# Fitting an antibody to a charged and aromatic site on a DUF4248 protein

How does an antibody grip a surface where acids, bases and greasy side chains sit close together? Covering hydrophobic groups is usually favorable, but covering a charge strips away its water, and the binder must offer a polar partner in return. That is the problem posed by this largely helical site on our target, a DUF4248 domain-containing protein from Bacteroidales.

Target sequence, possibly a single domain: MYTNVHSANNYQANLSNRSYGFKELAVLYFPNIAPASASIRLKQWIKDDVELLGSLEETNYHLSNRILTPKQRDLITTTFGSPF

Starting antibody Fv: VH: EVQLQQSGPELVQPGASVKISCKTSGYTYPNPLVHWVKQSHGKSLEWIGGILPRYGTTSYKQSFKDKATLTVDKSSSTAYMELNSLTSEDSAVYYCATDVFYYWGQGTLVTVSA VL: DILLTQSPAILSVSPGERVSFSCRASQSVSDDLHWFQQRINGSPRLLIEYASHSVSGIPSRFSGSGSGTDFTLTINSVESEDIADYYCQQYDNGRSTFGSGTKLEIK

All structures and outcomes here are computed, and none has been tested by experiment. Numbering runs sequentially along each chain. Antibody residues are marked VH or VL, and each mutant is compared with the parent, the best design up to that point.

At the start, VH covers the target's aromatic patch (Y29, W45 and F80) and forms salt bridges with target R41 and D49. VL meets target I40, Q44, K47 and D48.

## The VL loops

Verdict on VL D32N?

Result: Strongly detrimental to predicted binding. VL D32, in CDR-L1, has no persistent contact with the target, yet replacing its acid with a similarly sized amide leaves no reliable binding pose. The contacts do not explain this. The charge may help organize nearby loops.

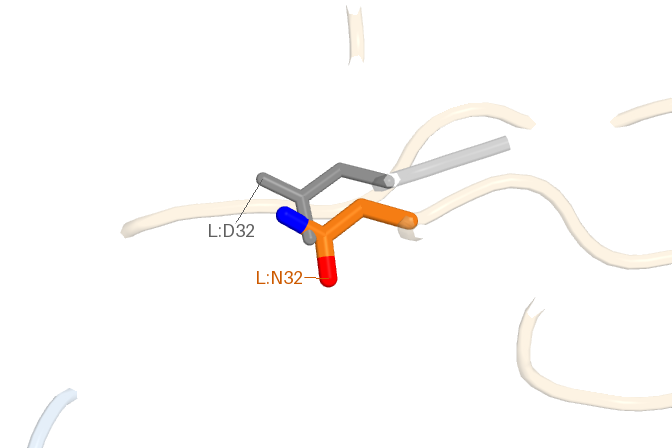
VL D32N has no target residue near enough to draw; close-ups show old side chains in gray, new ones in orange and target residues in blue. Only one of the repeated predictions is pictured each time, with dashes for its possible hydrogen bonds; the text goes by what most predictions agree on, which may be fewer bonds.

VL D32N + VL G94N + VL S96A: good idea or bad idea for binding?

Result: Bad idea; predicted binding drops sharply. In the parent's CDR-L3, the backbone of VL G94 hydrogen-bonds to target D48, while VL S96 makes no lasting contact. The mutant cannot be placed with confidence. Since VL D32N does this by itself, we learn little about the other swaps.

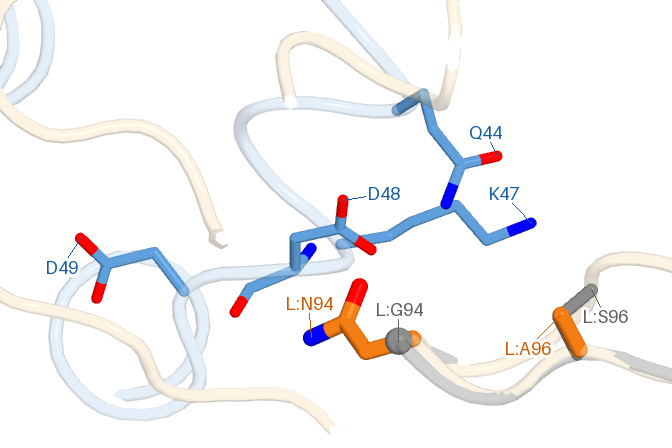
VL G94N and VL S96A, laid onto the parent's pose, near target Q44, K47, D48 and D49.

Is VL D32N + VL G94N an upgrade?

Result: No, a large predicted downgrade. Keeping serine at VL 96 does not recover a dependable pose. Asparagine at VL 94 might crowd the backbone's approach to target D48, but VL D32N again masks its effect. The starting design remains the parent.

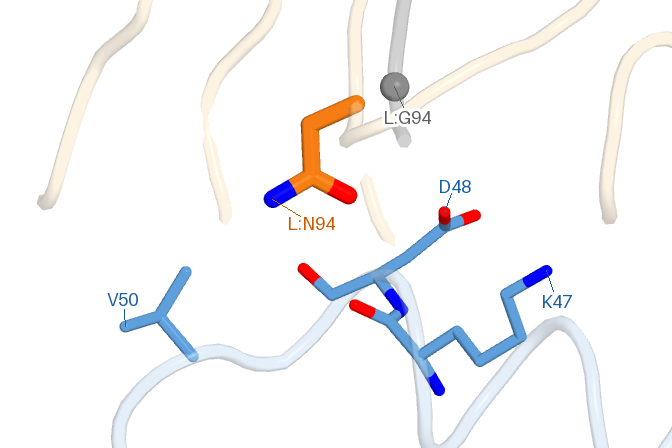
VL G94N near target K47, D48 and V50.

## The VH loops and their partners

Verdict on VH L33Y + VH Y102D + VL G94K?

Result: Detrimental, by prediction. The antibody adopts another pose. VH 33, in CDR-H1, leaves target D48 for target H62. VH 102, in CDR-H3, trades a ring resting against target R41 for a salt bridge to target K47. VL 94 loses its hydrogen bond to target D48. The new ion pair apparently does not make up for the lost arrangement, though no swap can be singled out.

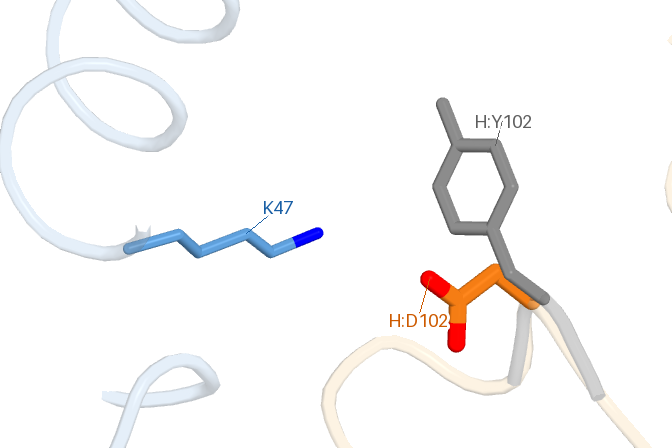
VH Y102D with target K47, the parent laid onto the new pose.

VH Y29V + VH D99M: good idea or bad idea?

Result: Bad idea; expected affinity falls steeply. VH Y29, in CDR-H1, nestles among target Y29, W45 and P83 and hydrogen-bonds to the backbone of target Y29. VH D99, in CDR-H3, forms a salt bridge with target R41 and a hydrogen bond with target W45. Valine lacks the ring's reach and methionine lacks the charge, so either could explain why no convincing pose emerges.

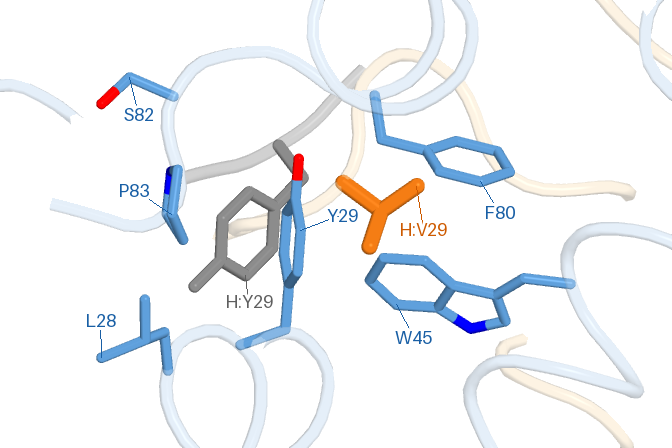
VH Y29V, laid onto the parent's pose, near target Y29, W45, F80 and P83.

Is VH Y55F + VL G94I an upgrade?

Result: No, a predicted downgrade. VH Y55, in CDR-H2, lies against target D49 and E51 and hydrogen-bonds to D49. Phenylalanine, with no hydroxyl, keeps only the E51 contact. VL I94 retains the backbone bond to target D48 and leans on that residue, while VL D92 gains backbone hydrogen bonds with target Q44 and K47.

However, VH R54 parts from target F80, and VL Y91 no longer presses against target D48. Removing a hydrogen-bond donor beside an acid is a plausible cost, but the swaps are not tested separately.

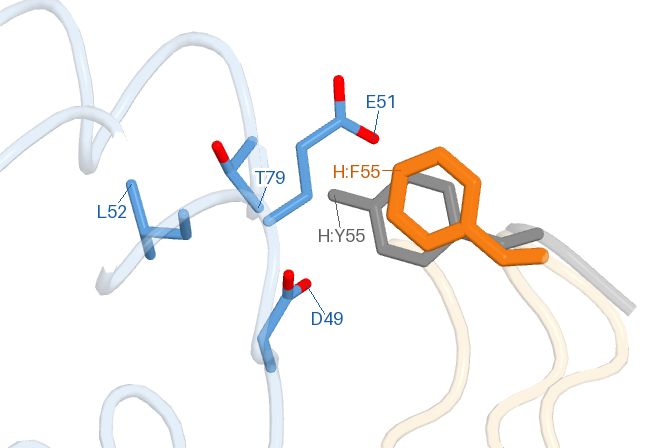
VH Y55F beside target D49, E51, L52 and T79.

## Around target I40 and the aromatic patch

Verdict on VL E49Y?

Result: Beneficial for predicted binding. VL E49, a framework residue just before CDR-L2, makes no consistent contact, whereas tyrosine reaches target I40. An aromatic face suits that hydrophobic side chain, which probably explains the gain. VL Y50 also settles against target Q44 as VL Y91 loses that contact, and VL G94 gives up its hydrogen bond to target D48. This mutant becomes the parent.

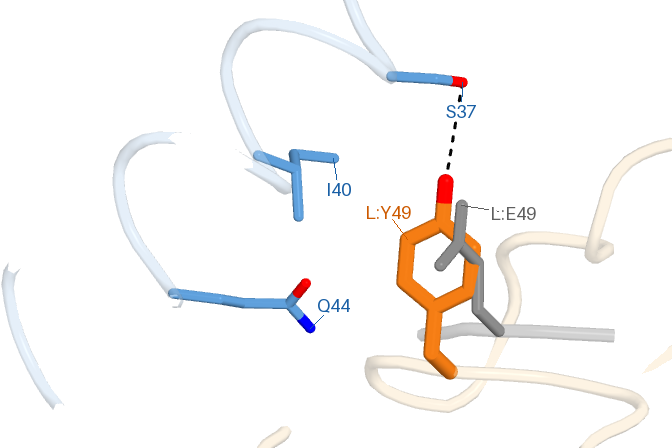
VL E49Y near target S37, I40 and Q44.

VL H53N + VL G94N: good idea or bad idea?

Result: Bad idea; modelled binding is far weaker. In the parent, VL H53 of CDR-L2 rests on target I40, and VL G94 only grazes target D48. The mutant has no trustworthy pose. Asparagine offers I40 less surface than histidine, and replacing glycine may restrict CDR-L3, but this pair cannot tell us which matters.

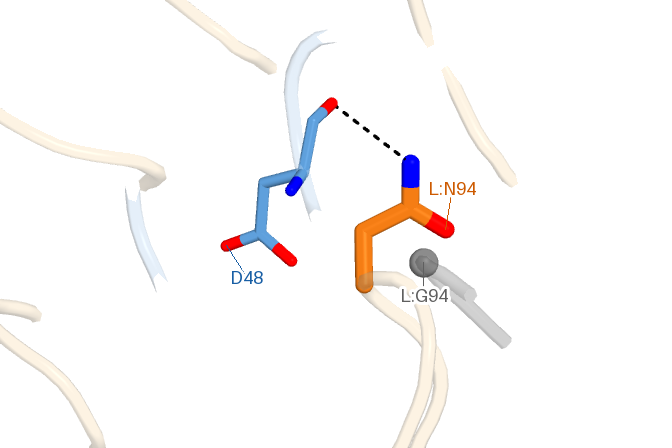
VL G94N beside target D48.

Is VH Y29V + VL Y49H an upgrade?

Result: No, a severe downgrade in the prediction. Both swaps shrink a tyrosine that covers hydrophobic surface: target Y29, W45 and P83 on the VH side, target I40 on the VL side. No reliable pose remains. Both mutants with VH Y29V end this way, which suggests that the ring matters, although that swap never appears alone.

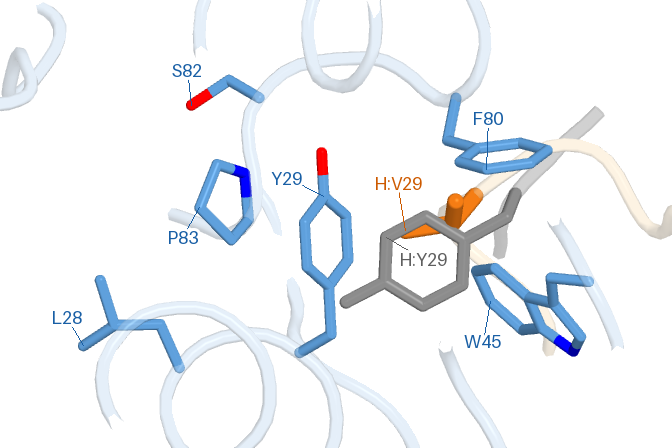
VH Y29V near target L28, Y29, W45, F80 and P83.

## Along target Q44 and D48

Verdict on VH N31I + VH V100A + VL H53N?

Result: Beneficial, as computed. VH 31, in CDR-H1, stays essentially off the target with either side chain. VH A100, in CDR-H3, still meets target Q44 despite being smaller, and VL N53 only brushes target I40. VL Y50 switches from lying against target Q44 to hydrogen-bonding with it, and VL Y91 regains its Q44 contact.

Alanine may leave room for these tyrosines to settle, but the credit belongs to the set. VL H53N is evidently tolerable here, which shifts suspicion for its earlier outcome toward VL G94N. All three swaps pass into the new parent.

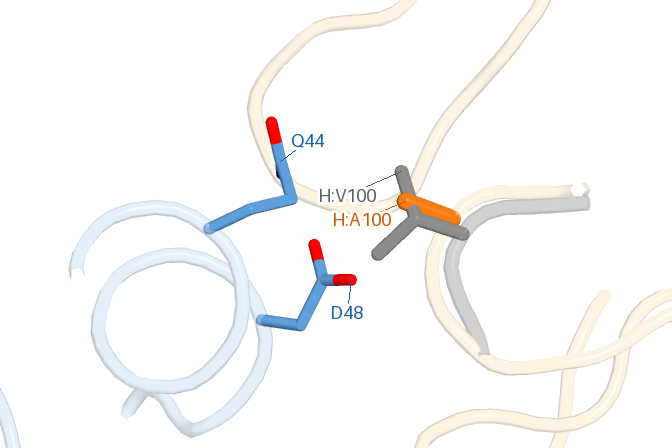
VH V100A beside target Q44 and D48.

VH L33A + VH A100V: good idea or bad idea?

Result: Bad idea; predicted affinity drops a long way. Alanine at VH 33 scarcely reaches target D48, which leucine covers, while valine at VH 100 touches both target Q44 and D48. The pose shifts, breaking the hydrogen bonds from VH Y55 to target D49, VL Y49 to target S37 and VL Y50 to target Q44. Valine works in earlier parents, so the trouble may be the lost leucine or the combined redistribution of bulk.

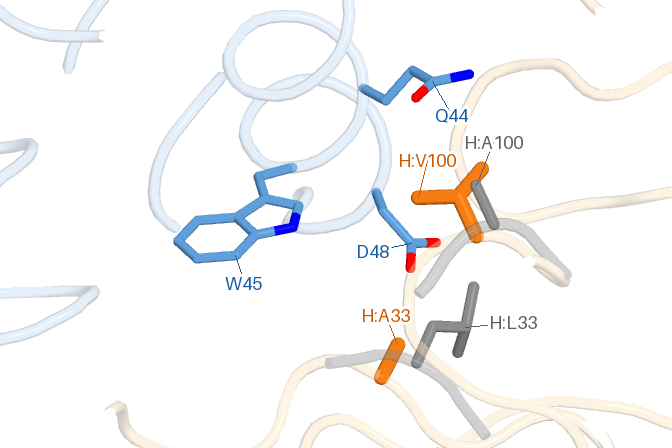
VH A100V and VH L33A near target Q44, W45 and D48.

## The acidic stretch from target D48 to E51

Is VH Y55A + VL D92R an upgrade?

Result: No, a major predicted downgrade. Alanine cannot supply the hydrogen bond from VH Y55 to target D49. In CDR-L3, arginine replaces the acid paired with target K47, which invites repulsion. The antibody binds in a different pose, with VH A55 against target W45 and VL R92 lacking a regular partner. Either swap could contribute.

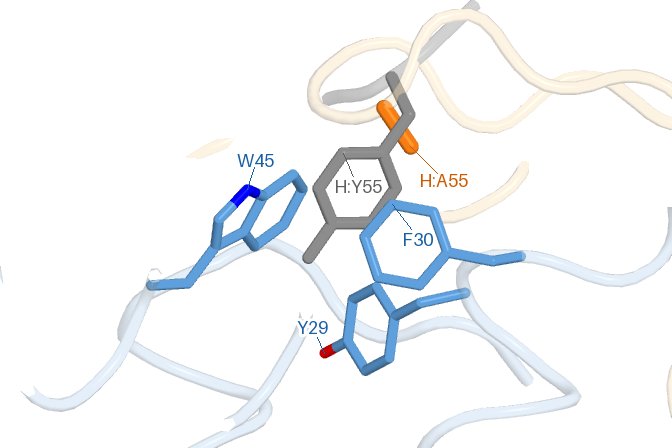
VH Y55A near target Y29, F30 and W45, the parent laid onto the new pose.

Verdict on VH Y55R + VL Y49E?

Result: Beneficial in the model. VH R55 keeps the tyrosine's contacts with target D49 and E51 and forms salt bridges to both. A long, positive side chain suits these neighboring acids. VL 49 returns to glutamate, losing its hydrogen bond to target S37 and most of its contact with I40. The salt bridge from VL D92 to target K47 also goes, as does the close packing of VL Y91 against target D48.

Because tyrosine at VL 49 helps when introduced alone, arginine is the likelier source of the gain, though it is not isolated. This mutant becomes the parent.

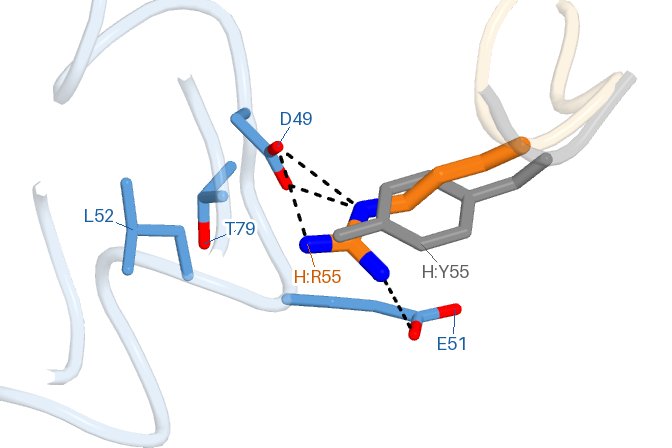
VH Y55R beside target D49, E51, L52 and T79.

VH P32S + VH L33Y + VL S54T: good idea or bad idea?

Result: Bad idea; predicted binding drops. VH P32, in CDR-H1, skims target W45, whereas serine hydrogen-bonds to target D48. VH Y33 keeps leucine's contact with D48, and VL 54, in CDR-L2, engages nothing steadily before or after. VH Y29 gains a hydrogen bond to the backbone of target P83, and VL Y91 again presses on target D48. These added contacts do not explain the decline; losing proline's rigidity or fitting in a bulkier ring may carry a cost.

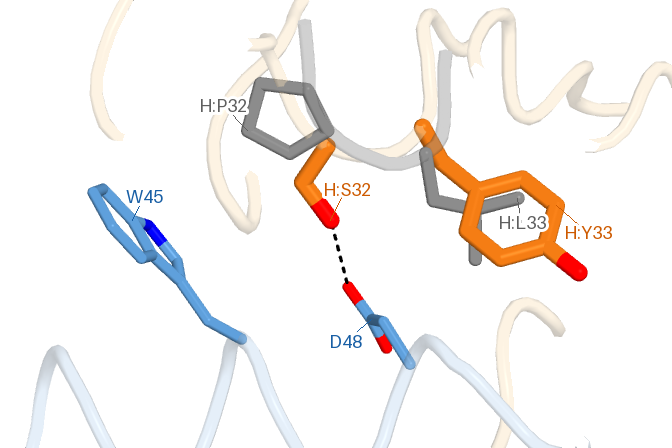
VH L33Y and VH P32S near target W45 and D48.

Is VH T57K an upgrade?

Result: No, more of a sidegrade, with predicted binding about the same. VH T57, in CDR-H2, lies at the fringe of target E51. Lysine instead rests against target V50 and forms no salt bridge, so positive charge merely near the acids seems to add little. The parent is kept.

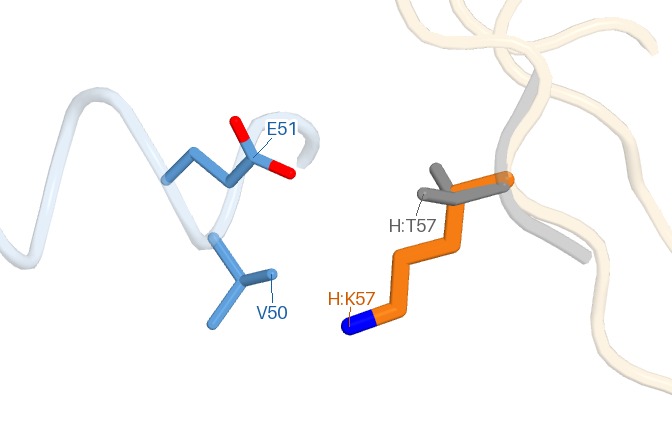
VH T57K near target V50 and E51.

Verdict on VH L52F + VH Y102D?

Result: Strongly detrimental to computed binding. In the parent, VH L52 of CDR-H2 sits against target D49, and VH Y102 lies against target R41. The mutant yields no credible pose. Phenylalanine may crowd the acidic stretch, while aspartate removes the ring beside R41. Both mutants with VH Y102D fare worse, but each has other swaps.

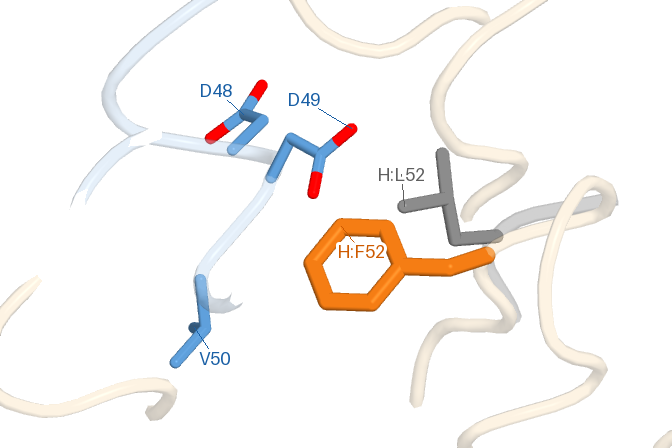
VH L52F, laid onto the parent's pose, near target D48, D49 and V50.

## What this target wants

The best design is the one produced by VH Y55R + VL Y49E. Its net changes are VH N31I + VH Y55R + VH V100A + VL H53N. Its modelled interface is confident, and its predicted binding is far better than the starting design's.

Best design: VH: EVQLQQSGPELVQPGASVKISCKTSGYTYPIPLVHWVKQSHGKSLEWIGGILPRRGTTSYKQSFKDKATLTVDKSSSTAYMELNSLTSEDSAVYYCATDAFYYWGQGTLVTVSA VL: DILLTQSPAILSVSPGERVSFSCRASQSVSDDLHWFQQRINGSPRLLIEYASNSVSGIPSRFSGSGSGTDFTLTINSVESEDIADYYCQQYDNGRSTFGSGTKLEIK

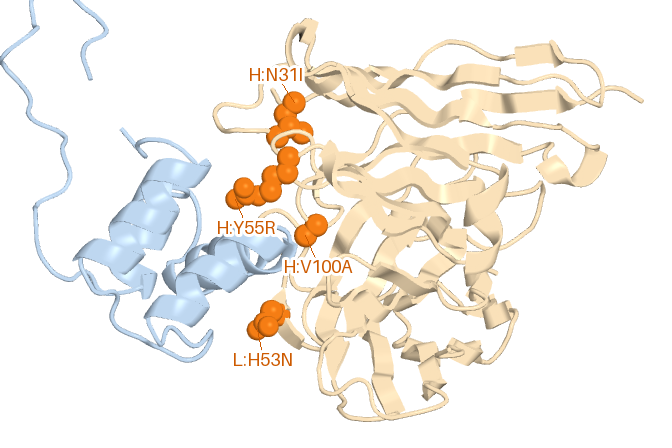
The whole final complex, with the target in pale blue, the antibody in pale orange and side chains that differ from the start as orange spheres.

The predictions favor positive side chains that actually reach the target's acids: VH R54 at D49, and VH R55 at D49 and E51. They favor an acid at VH 99 for target R41 and W45, with VH Y102 alongside R41. The aromatic patch is served by a large ring at VH 29 and by VH P30 against target F80.

The favored designs keep leucines at VH 33 and VH 52 against target D48 and D49, and the best has a small residue at VH 100. Tyrosines at VL 50 and VL 91 combine packing with hydrogen bonds to target Q44 and D48, respectively. Target I40 is covered by VL Y50 and VL N53. Tyrosine at VL 49 also helps there, but is untested alongside VH R55.

The clearest swap to avoid is VL D32N, despite that position's lack of direct contact. The predictions also lean against shrinking VH Y29, removing the hydrogen-bond donor at VH 55, and replacing VH L33, VH Y102 or VL G94, although that evidence comes only from combined swaps.